Target (peptidylprolyl isomerase): MSAQLEKKVLTPGDGVTKPQAGKKVTVHYDGRFPDGKQFDSSRSRGKPFQFTLGAGEVIKGWDQGVATMTLGEKALFTIPYQLAYGERGYPPVIPPKATLVFEVELLAV

Starting design (72-residue minibinder): QPPPKMDKLLVEFMEGLLDRMAAAIAAGDTREAEEIRDELRQMLDEYGETDSQSSDYKALKAEWDRLVKALQ

The predicted pose of the binder on its target:
Amino acid sequence: MSAQLEKKVLTPGDGVTKPQAGKKVTVHYDGRFPDGKQFDSSRSRGKPFQFTLGAGEVIKGWDQGVATMTLGEKALFTIPYQLAYGERGYPPVIPPKATLVFEVELLAV
Amino acid sequence: QPPPKMDKLLVEFMEGLLDRMAAAIAAGDTREAEEIRDELRQMLDEYGETDSQSSDYKALKAEWDRLVKALQ
């Protein structure tokens, strides 16, 4: 069975303003493990996170998932480890073969 | 097998921990500062095994070293 990103829309965006590959996007995010334990949040730091979409600056699941959003959308992504940090992970924060759950809000494109 | 490169999500997370460590030192919260110091040390050791030559690693390590000295 191939590893697939799963998406659940929590708050619809405007439906029209899409992020562009190769351009910077700005998000807030909360990252959790499947048991619900949070490992990171841009919201608790009070600082939105910015990255260049489709450039491999973030895990593959983020490049794939954020590309499907529209401005103002909040979505929950369940990202299998093959699209995240792989078999190695990044200990001690990300264990090997970790599925990650990210709530992402697209703030600017 | 080559180690995976450090992505911007992990760099952002570590920068956030450094900011919290600096704030804890400034507030005199030694227990919190030491807990963050130890977590960052483990992450920097792991990052150093994967990409010790990156400018991100070097910047994170330099700031951690500075804060550790300030904590002493």
């Amino acid at each position: 069975m191939s590893a697939q990103l799963e998406k659940k829309v929590l708050t619809p965006g405007d439906g029209v303003t899409k992020p562009q590959a190769g351009k910077k996007v700005t998000v807030h995010y909360d990252g959790r493990f499947p048991d619900g334990k949070q490992f990171d949040s841009s919201r608790s730091r009070g600082k939105p996170f910015q990255f260049t979409l489709g450039a491999g600056e973030v895990i593959k699941g983020w490049d794939q998932g954020v590309a499907t959003m529209t401005l103002g959308e909040k979505a929950l992504f369940t990202i299998p480890y093959q699209l995240a940090y792989g078999e190695r992970g990044y200990p001690p924060v990300i264990p090997p073969k970790a599925t990650l759950v990210f709530e992402v809000e697209l703030l600017a494109v | 097998q080559p180690p995976p490169k450090m992505d911007k999500l992990l760099v952002e997370f570590m920068e956030g921990l450094l900011d919290r460590m600096a704030a804890a030192i400034a507030a005199g919260d030694t227990r919190e500062a030491e807990e963050i110091r130890d977590e960052l040390r483990q992450m920097l050791d792991e990052y150093g095994e994967t990409d010790s030559q990156s400018s991100d690693y070097k910047a994170l390590k330099a700031e951690w070293d500075r804060l550790v000295k300030a904590l002493q």

The site was a largely hydrophobic pocket formed by target Tyr29, Phe49, Val58, Ile59, Trp62, Tyr85 and Phe102, with an acidic group supplied by Asp40. It was bordered by target Arg45, Lys47 and Glu57 and by a loop running from Arg88 to Val93. In the starting design, binder helix 1 placed Leu9 in the pocket, while the binder's N-terminal loop and helix 2 both met the target loop. All structures and effects on binding described here were computed, and none was measured. Each variant was made from and compared with the reference, meaning the best design up to that point, and mutations were carried forward only where stated.

D7A+E12Q was predicted to destabilize the complex relative to the starting design. Binder Asp7, just before helix 1, had hydrogen-bonded to target Tyr85 and the Ile59 backbone, whereas alanine only grazed target Glu57. In helix 1, binder Gln12 still lay against target Arg45 and Phe49 but lacked the salt bridges that glutamate had made to Arg45 and Lys47. Binder Leu9 also lost contact with target Val58. Both mutations removed polar interactions, and this variant did not separate their costs.

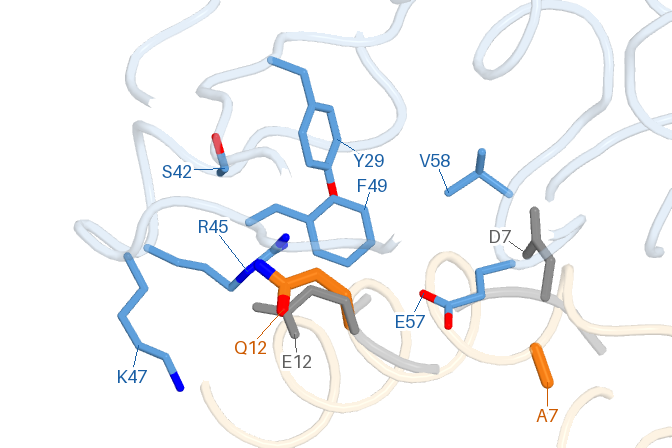
D7A+E12Q, with old side chains in gray, new ones in orange and target residues, including Arg45, Lys47, Phe49 and Glu57, in blue. Dashes in these pictures mark polar contacts in a single prediction; the text goes by what most predictions agree on, which may be fewer bonds.

E46Q, in helix 2, was predicted to be beneficial and gave the new reference. The side chain stayed against target Tyr90 and exchanged a salt bridge with Arg88 for a hydrogen bond to the Pro91 backbone. Elsewhere, binder Glu15 gained a salt bridge to target Lys47. Unlike a carboxylate, an amide can donate a hydrogen bond to a backbone carbonyl, which may have suited this loop better than an exposed ion pair.

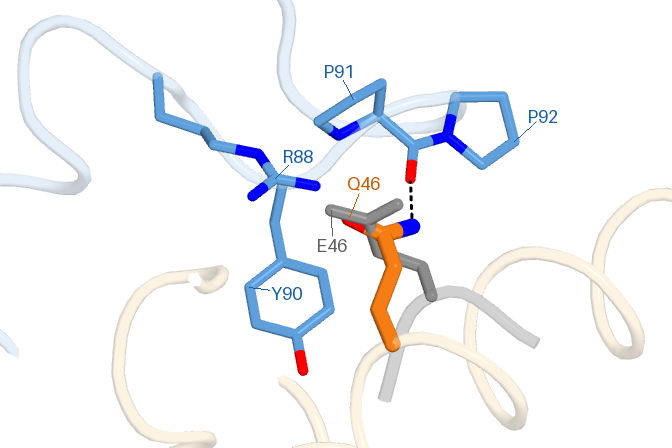
E46Q beside target Arg88, Tyr90, Pro91 and Pro92.

D7A alone was predicted to be strongly deleterious. The binder could no longer be placed reliably on the target, so no new contacts could be assigned. Alanine cannot reproduce the hydrogen bonds of aspartate to target Tyr85 and the Ile59 backbone, suggesting that binder Asp7 acted as a polar anchor.

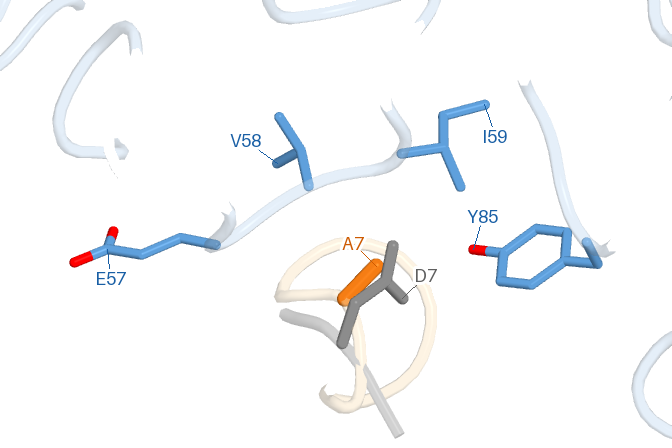
D7A with target Glu57, Val58, Ile59 and Tyr85.

The helix 1 mutation L10V was predicted to destabilize the complex. Leucine had rested against target Tyr85 and Tyr90, but the variant docked differently, with valine against target Pro92. The shorter, β-branched side chain may have been unable to span the two tyrosines.

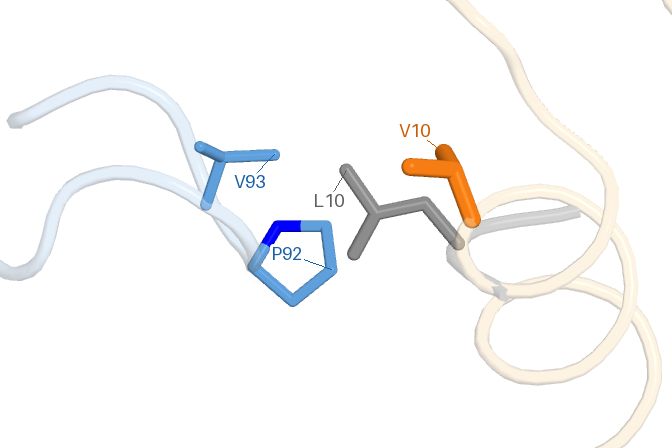
L10V near target Pro92 and Val93, with the old binder overlaid on the new pose.

P3N, in the N-terminal loop, was predicted to be neutral. Proline had leaned on target Arg88, which asparagine only brushed. Binder Glu12 also lost its nonpolar contact with target Arg45, and binder Glu15 its salt bridge to target Lys47, without an evident net cost.

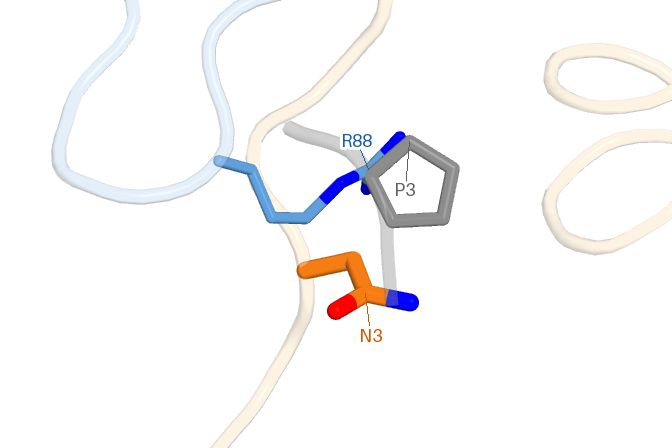
P3N near target Arg88, with the old binder superimposed on the new pose.

F13L, in helix 1, was predicted to stabilize the complex and was carried forward. Leucine kept the contacts of phenylalanine with target Asp40 and Val93 and added one with Phe39, although binder Glu12 fitted less closely against target Arg45. A smaller aliphatic group probably matched this edge of the pocket better than a rigid ring.

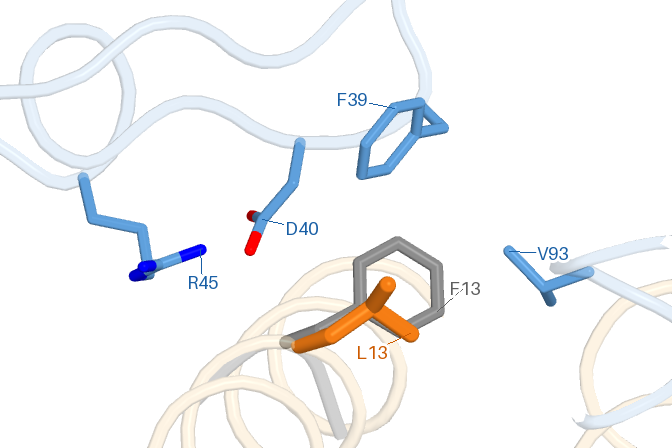
F13L among target Phe39, Asp40, Arg45 and Val93.

At the neighboring position, E12P was predicted to be deleterious. Contact with target Phe49 persisted, but the salt bridge to target Arg45 gave way to a hydrogen bond from the binder backbone. Binder Met43 gained contact with target Pro92, and binder Pro3 parted from target Arg88. Both the missing charge and the tendency of proline to distort helices could have contributed.

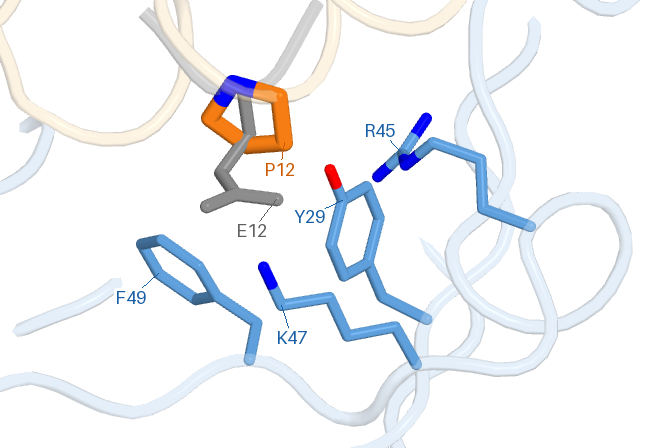
E12P with target Tyr29, Arg45, Lys47 and Phe49.

P3D left the predicted stability essentially unchanged. Aspartate made no persistent contact in place of that between proline and target Arg88. Binder Pro4 also left the target loop and binder Asp7 lost its bond to the target Ile59 backbone, while new contacts from binder Met14 and Met43 to target Tyr90 may have compensated.

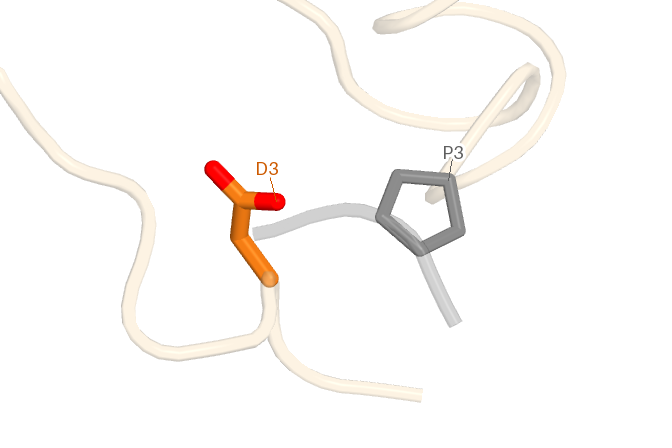
P3D, with the old binder overlaid on the new pose and no target residue near enough to be drawn.

P4N+Q46F was predicted to destabilize the complex. In the binder loop, Asn4 replaced the contacts of proline with target Arg88 and Tyr90 by hydrogen bonds to the Tyr85 and Gly89 backbones. Binder Phe46 lay against target Tyr90 and Pro91 but could not hydrogen-bond to the latter. That lost bond was a plausible cause, although neither mutation was tested alone.

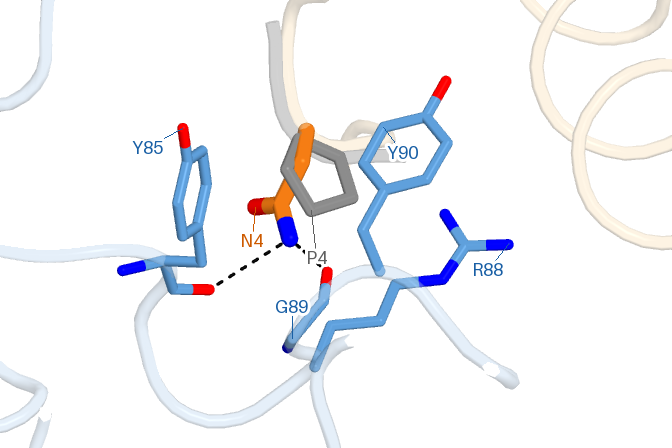
The P4N mutation of P4N+Q46F, with target Tyr85, Arg88, Gly89 and Tyr90.

A deleterious effect was predicted for L10R. Arginine contacted target Tyr85 and Tyr90 as leucine had, but binder Pro3 and Pro4 lost their hold on the target loop while binder Met14 and Met43 gained contacts there. Taken with L10V, this suggested that the tyrosines favored an uncharged side chain with the reach of leucine.

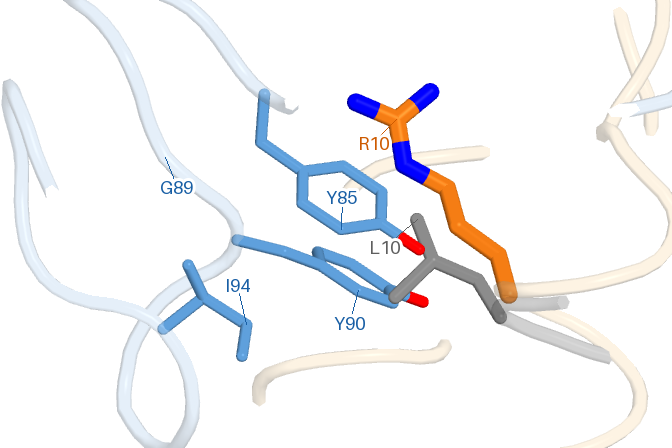
L10R beside target Tyr85, Gly89, Tyr90 and Ile94.

L13K was predicted to destabilize the complex. Lysine remained against target Asp40 and Val93, and a hydrogen bond to the target Phe39 backbone replaced the nonpolar contact with that residue. The bond probably did not repay the cost of stripping water from a charged group, and no salt bridge formed with Asp40.

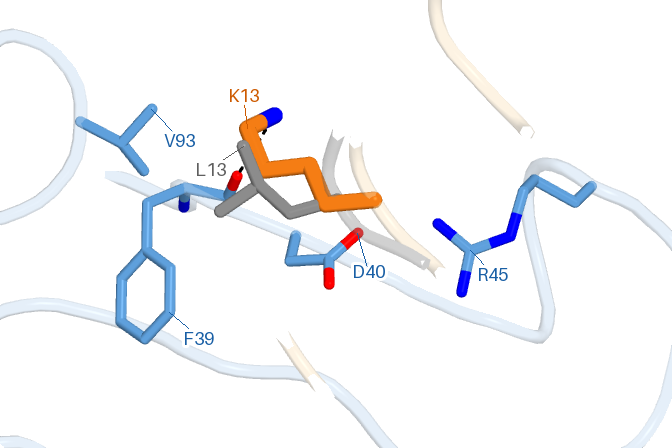
L13K with target Phe39, Asp40, Arg45 and Val93.

Q46Y was predicted to destabilize the complex severely. Tyrosine lay against target Arg88 and Tyr90 and hydrogen-bonded to Arg88 and the Gly89 backbone instead of Pro91. However, binder Met43 and Tyr47 lost their interactions with target Tyr90, as did binder Pro4 with target Arg88. The bulky ring appeared to make its own contacts at the expense of its neighbors.

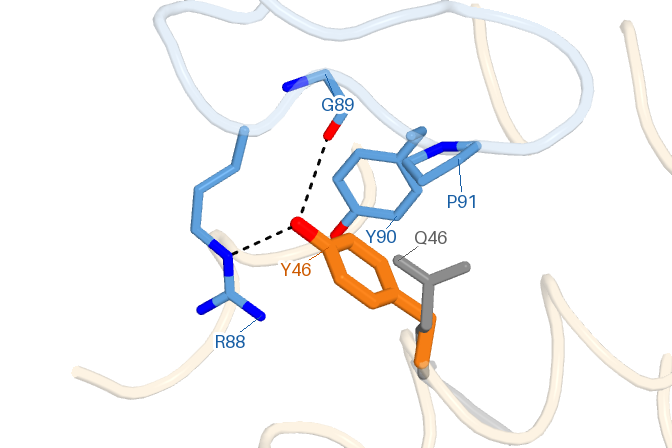
Q46Y alongside target Arg88, Gly89, Tyr90 and Pro91.

At the same position, Q46K was predicted to be deleterious. Lysine retained contact with target Tyr90 but not the bond to the Pro91 backbone, and binder Pro3 separated from target Arg88. A positive charge near that arginine may have added to the penalty.

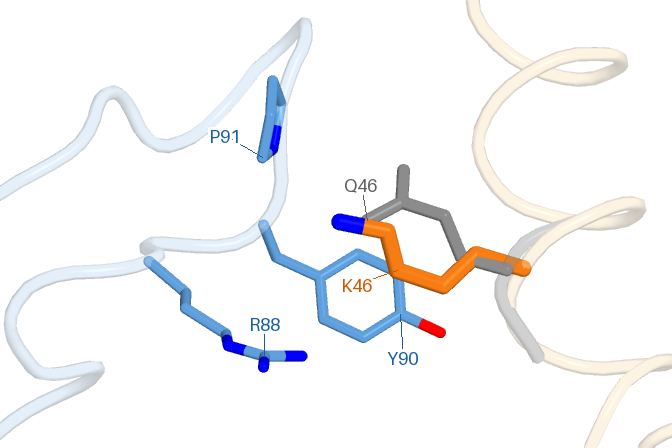
Q46K near target Arg88, Tyr90 and Pro91.

Q46M was also predicted to be deleterious. Methionine touched target Arg88, Tyr90 and Pro91 but formed no hydrogen bond. Because it is similar to glutamine in size, the result pointed to the amide as the useful feature of binder Gln46.

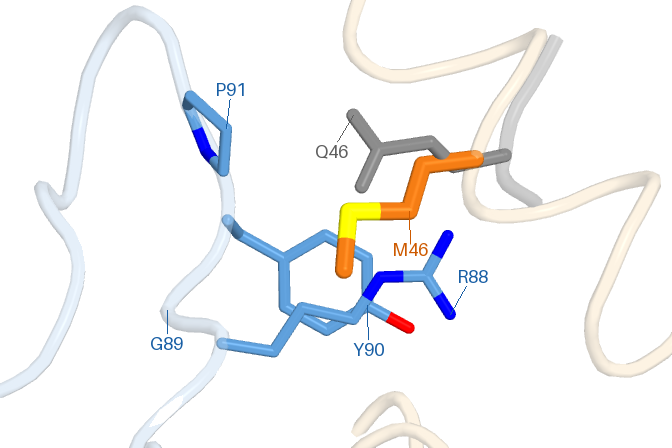
Q46M with target Arg88, Gly89, Tyr90 and Pro91.

The predicted effect of P3S was neutral. Serine had no lasting partner, so the contact with target Arg88 was lost, and binder Pro4 again left the target loop. Binder Gln42 reached target Pro91, while binder Gln46 met target Arg88 and moved its backbone bond from Pro91 to Gly89. As with asparagine and aspartate, binder position 3 seemed to matter little.

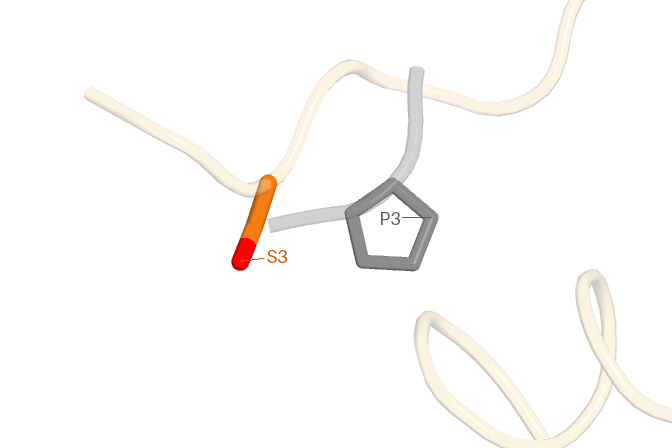
P3S, with the old binder superimposed on the new pose and no target residue within drawing distance.

Y47A, in helix 2, was predicted to be beneficial and was incorporated into the reference. This residue hydrogen-bonded to target Tyr90 through its own backbone, so the bond survived removal of the ring. The only other change was the loss of a contact between binder Met6 and target Tyr90, and the contacts did not explain the gain.

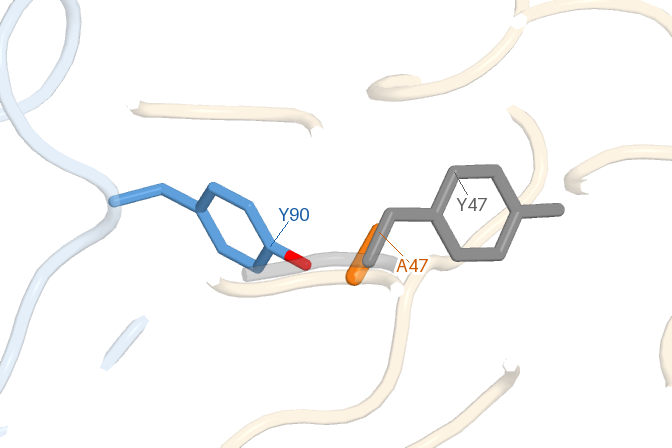
Y47A next to target Tyr90.

K8Y, at the start of helix 1, was predicted to be neutral. Like lysine, tyrosine rested on target Phe49 and Glu57 and kept a backbone-to-backbone hydrogen bond with Glu57, alongside some rearrangement of binder contacts at the target loop. The interactions at this position apparently did not require a positive charge.

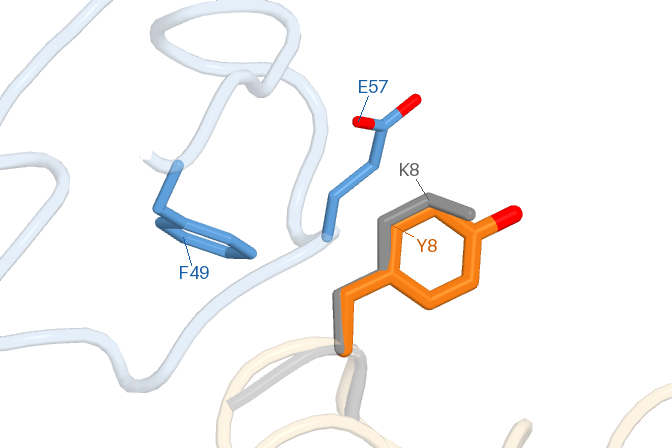
K8Y with target Phe49 and Glu57.

L9R+E39A was predicted to stabilize the complex, and both mutations were retained. In the pocket, binder Arg9 kept the contacts of leucine with target Tyr29, Phe49 and Trp62, gave up Val58 and Ile59, and reached Phe102. It also formed a salt bridge with target Asp40 and a hydrogen bond with Tyr85. In helix 2, binder Ala39 touched target Pro92 as glutamate had. Among the accompanying shifts, binder Lys8 gained a bond to the target Gln50 backbone, binder Asp7 lost its bond to target Ile59, and binder Leu10 left target Tyr85. Arginine plausibly satisfied both the aromatic lining and the polar groups of the pocket, but its contribution could not be separated from that of E39A.

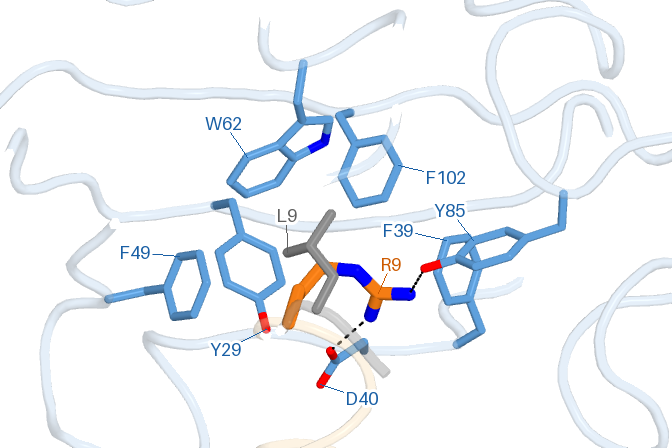
The L9R mutation of L9R+E39A, with target residues including Tyr29, Asp40, Phe49, Trp62, Tyr85 and Phe102.

Q42W, in helix 2, was predicted to be strongly deleterious. Glutamine had sat against target Pro91 and Pro92, whereas no dependable binding arrangement was obtained with tryptophan. The indole may have been too large for this spot, although there were no reliable contacts to confirm it.

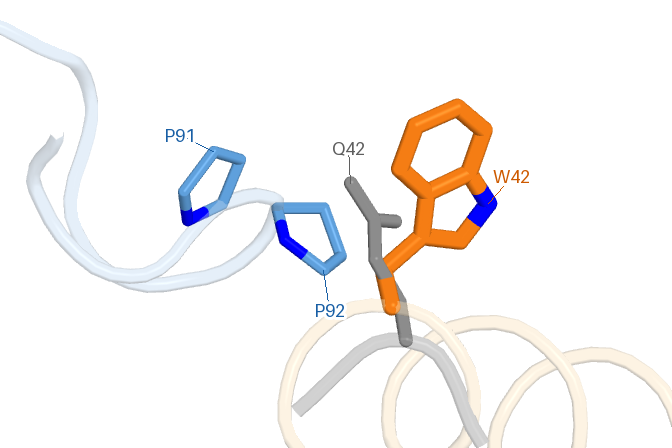
Q42W beside target Pro91 and Pro92.

The best design overall carried L9R+F13L+E39A+E46Q+Y47A. It was predicted to form a far more stable complex than the starting design, and its interface was modelled with confidence.

Final design: QPPPKMDKRLVELMEGLLDRMAAAIAAGDTREAEEIRDALRQMLDQAGETDSQSSDYKALKAEWDRLVKALQ

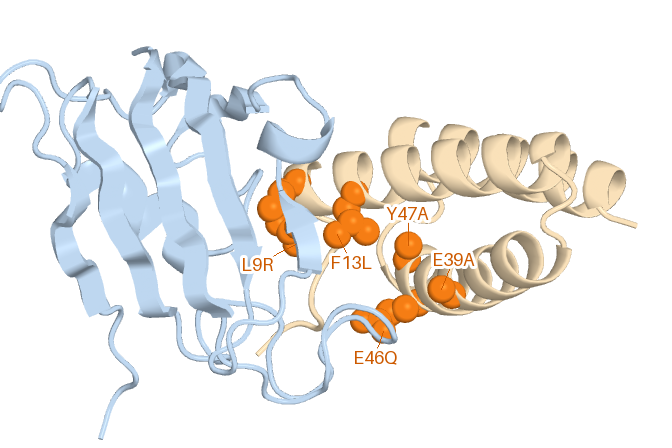
The whole final complex, with the target in pale blue, the binder in pale orange and side chains that differ from the start as orange spheres.

Taken together, the predictions favored a binder anchored by Asp7, which hydrogen-bonded to target Tyr85, with helix 1 occupying the pocket. Arginine at binder position 9, tested only together with Ala39, combined aromatic contacts with a salt bridge to target Asp40. Leucine was preferred at binder positions 10 and 13, against target Tyr90 and Val93 respectively, and glutamate was the best residue tried at position 12. Along the target loop, the predictions favored a neutral, medium-sized hydrogen-bond donor at binder position 46, alanine over tyrosine at 47 and glutamine over tryptophan at 42, with the unmutated Met43 providing nonpolar contact. Binder positions 3 and 8 tolerated the mutations tried. The changes to avoid, according to the predictions, were removal of the Asp7 carboxylate, valine at position 10, positive charge at 10 or 13, proline at 12, and charged, nonpolar or aromatic replacements for Gln46. The largest predicted penalties came from D7A alone and from the large rings of Q42W and Q46Y.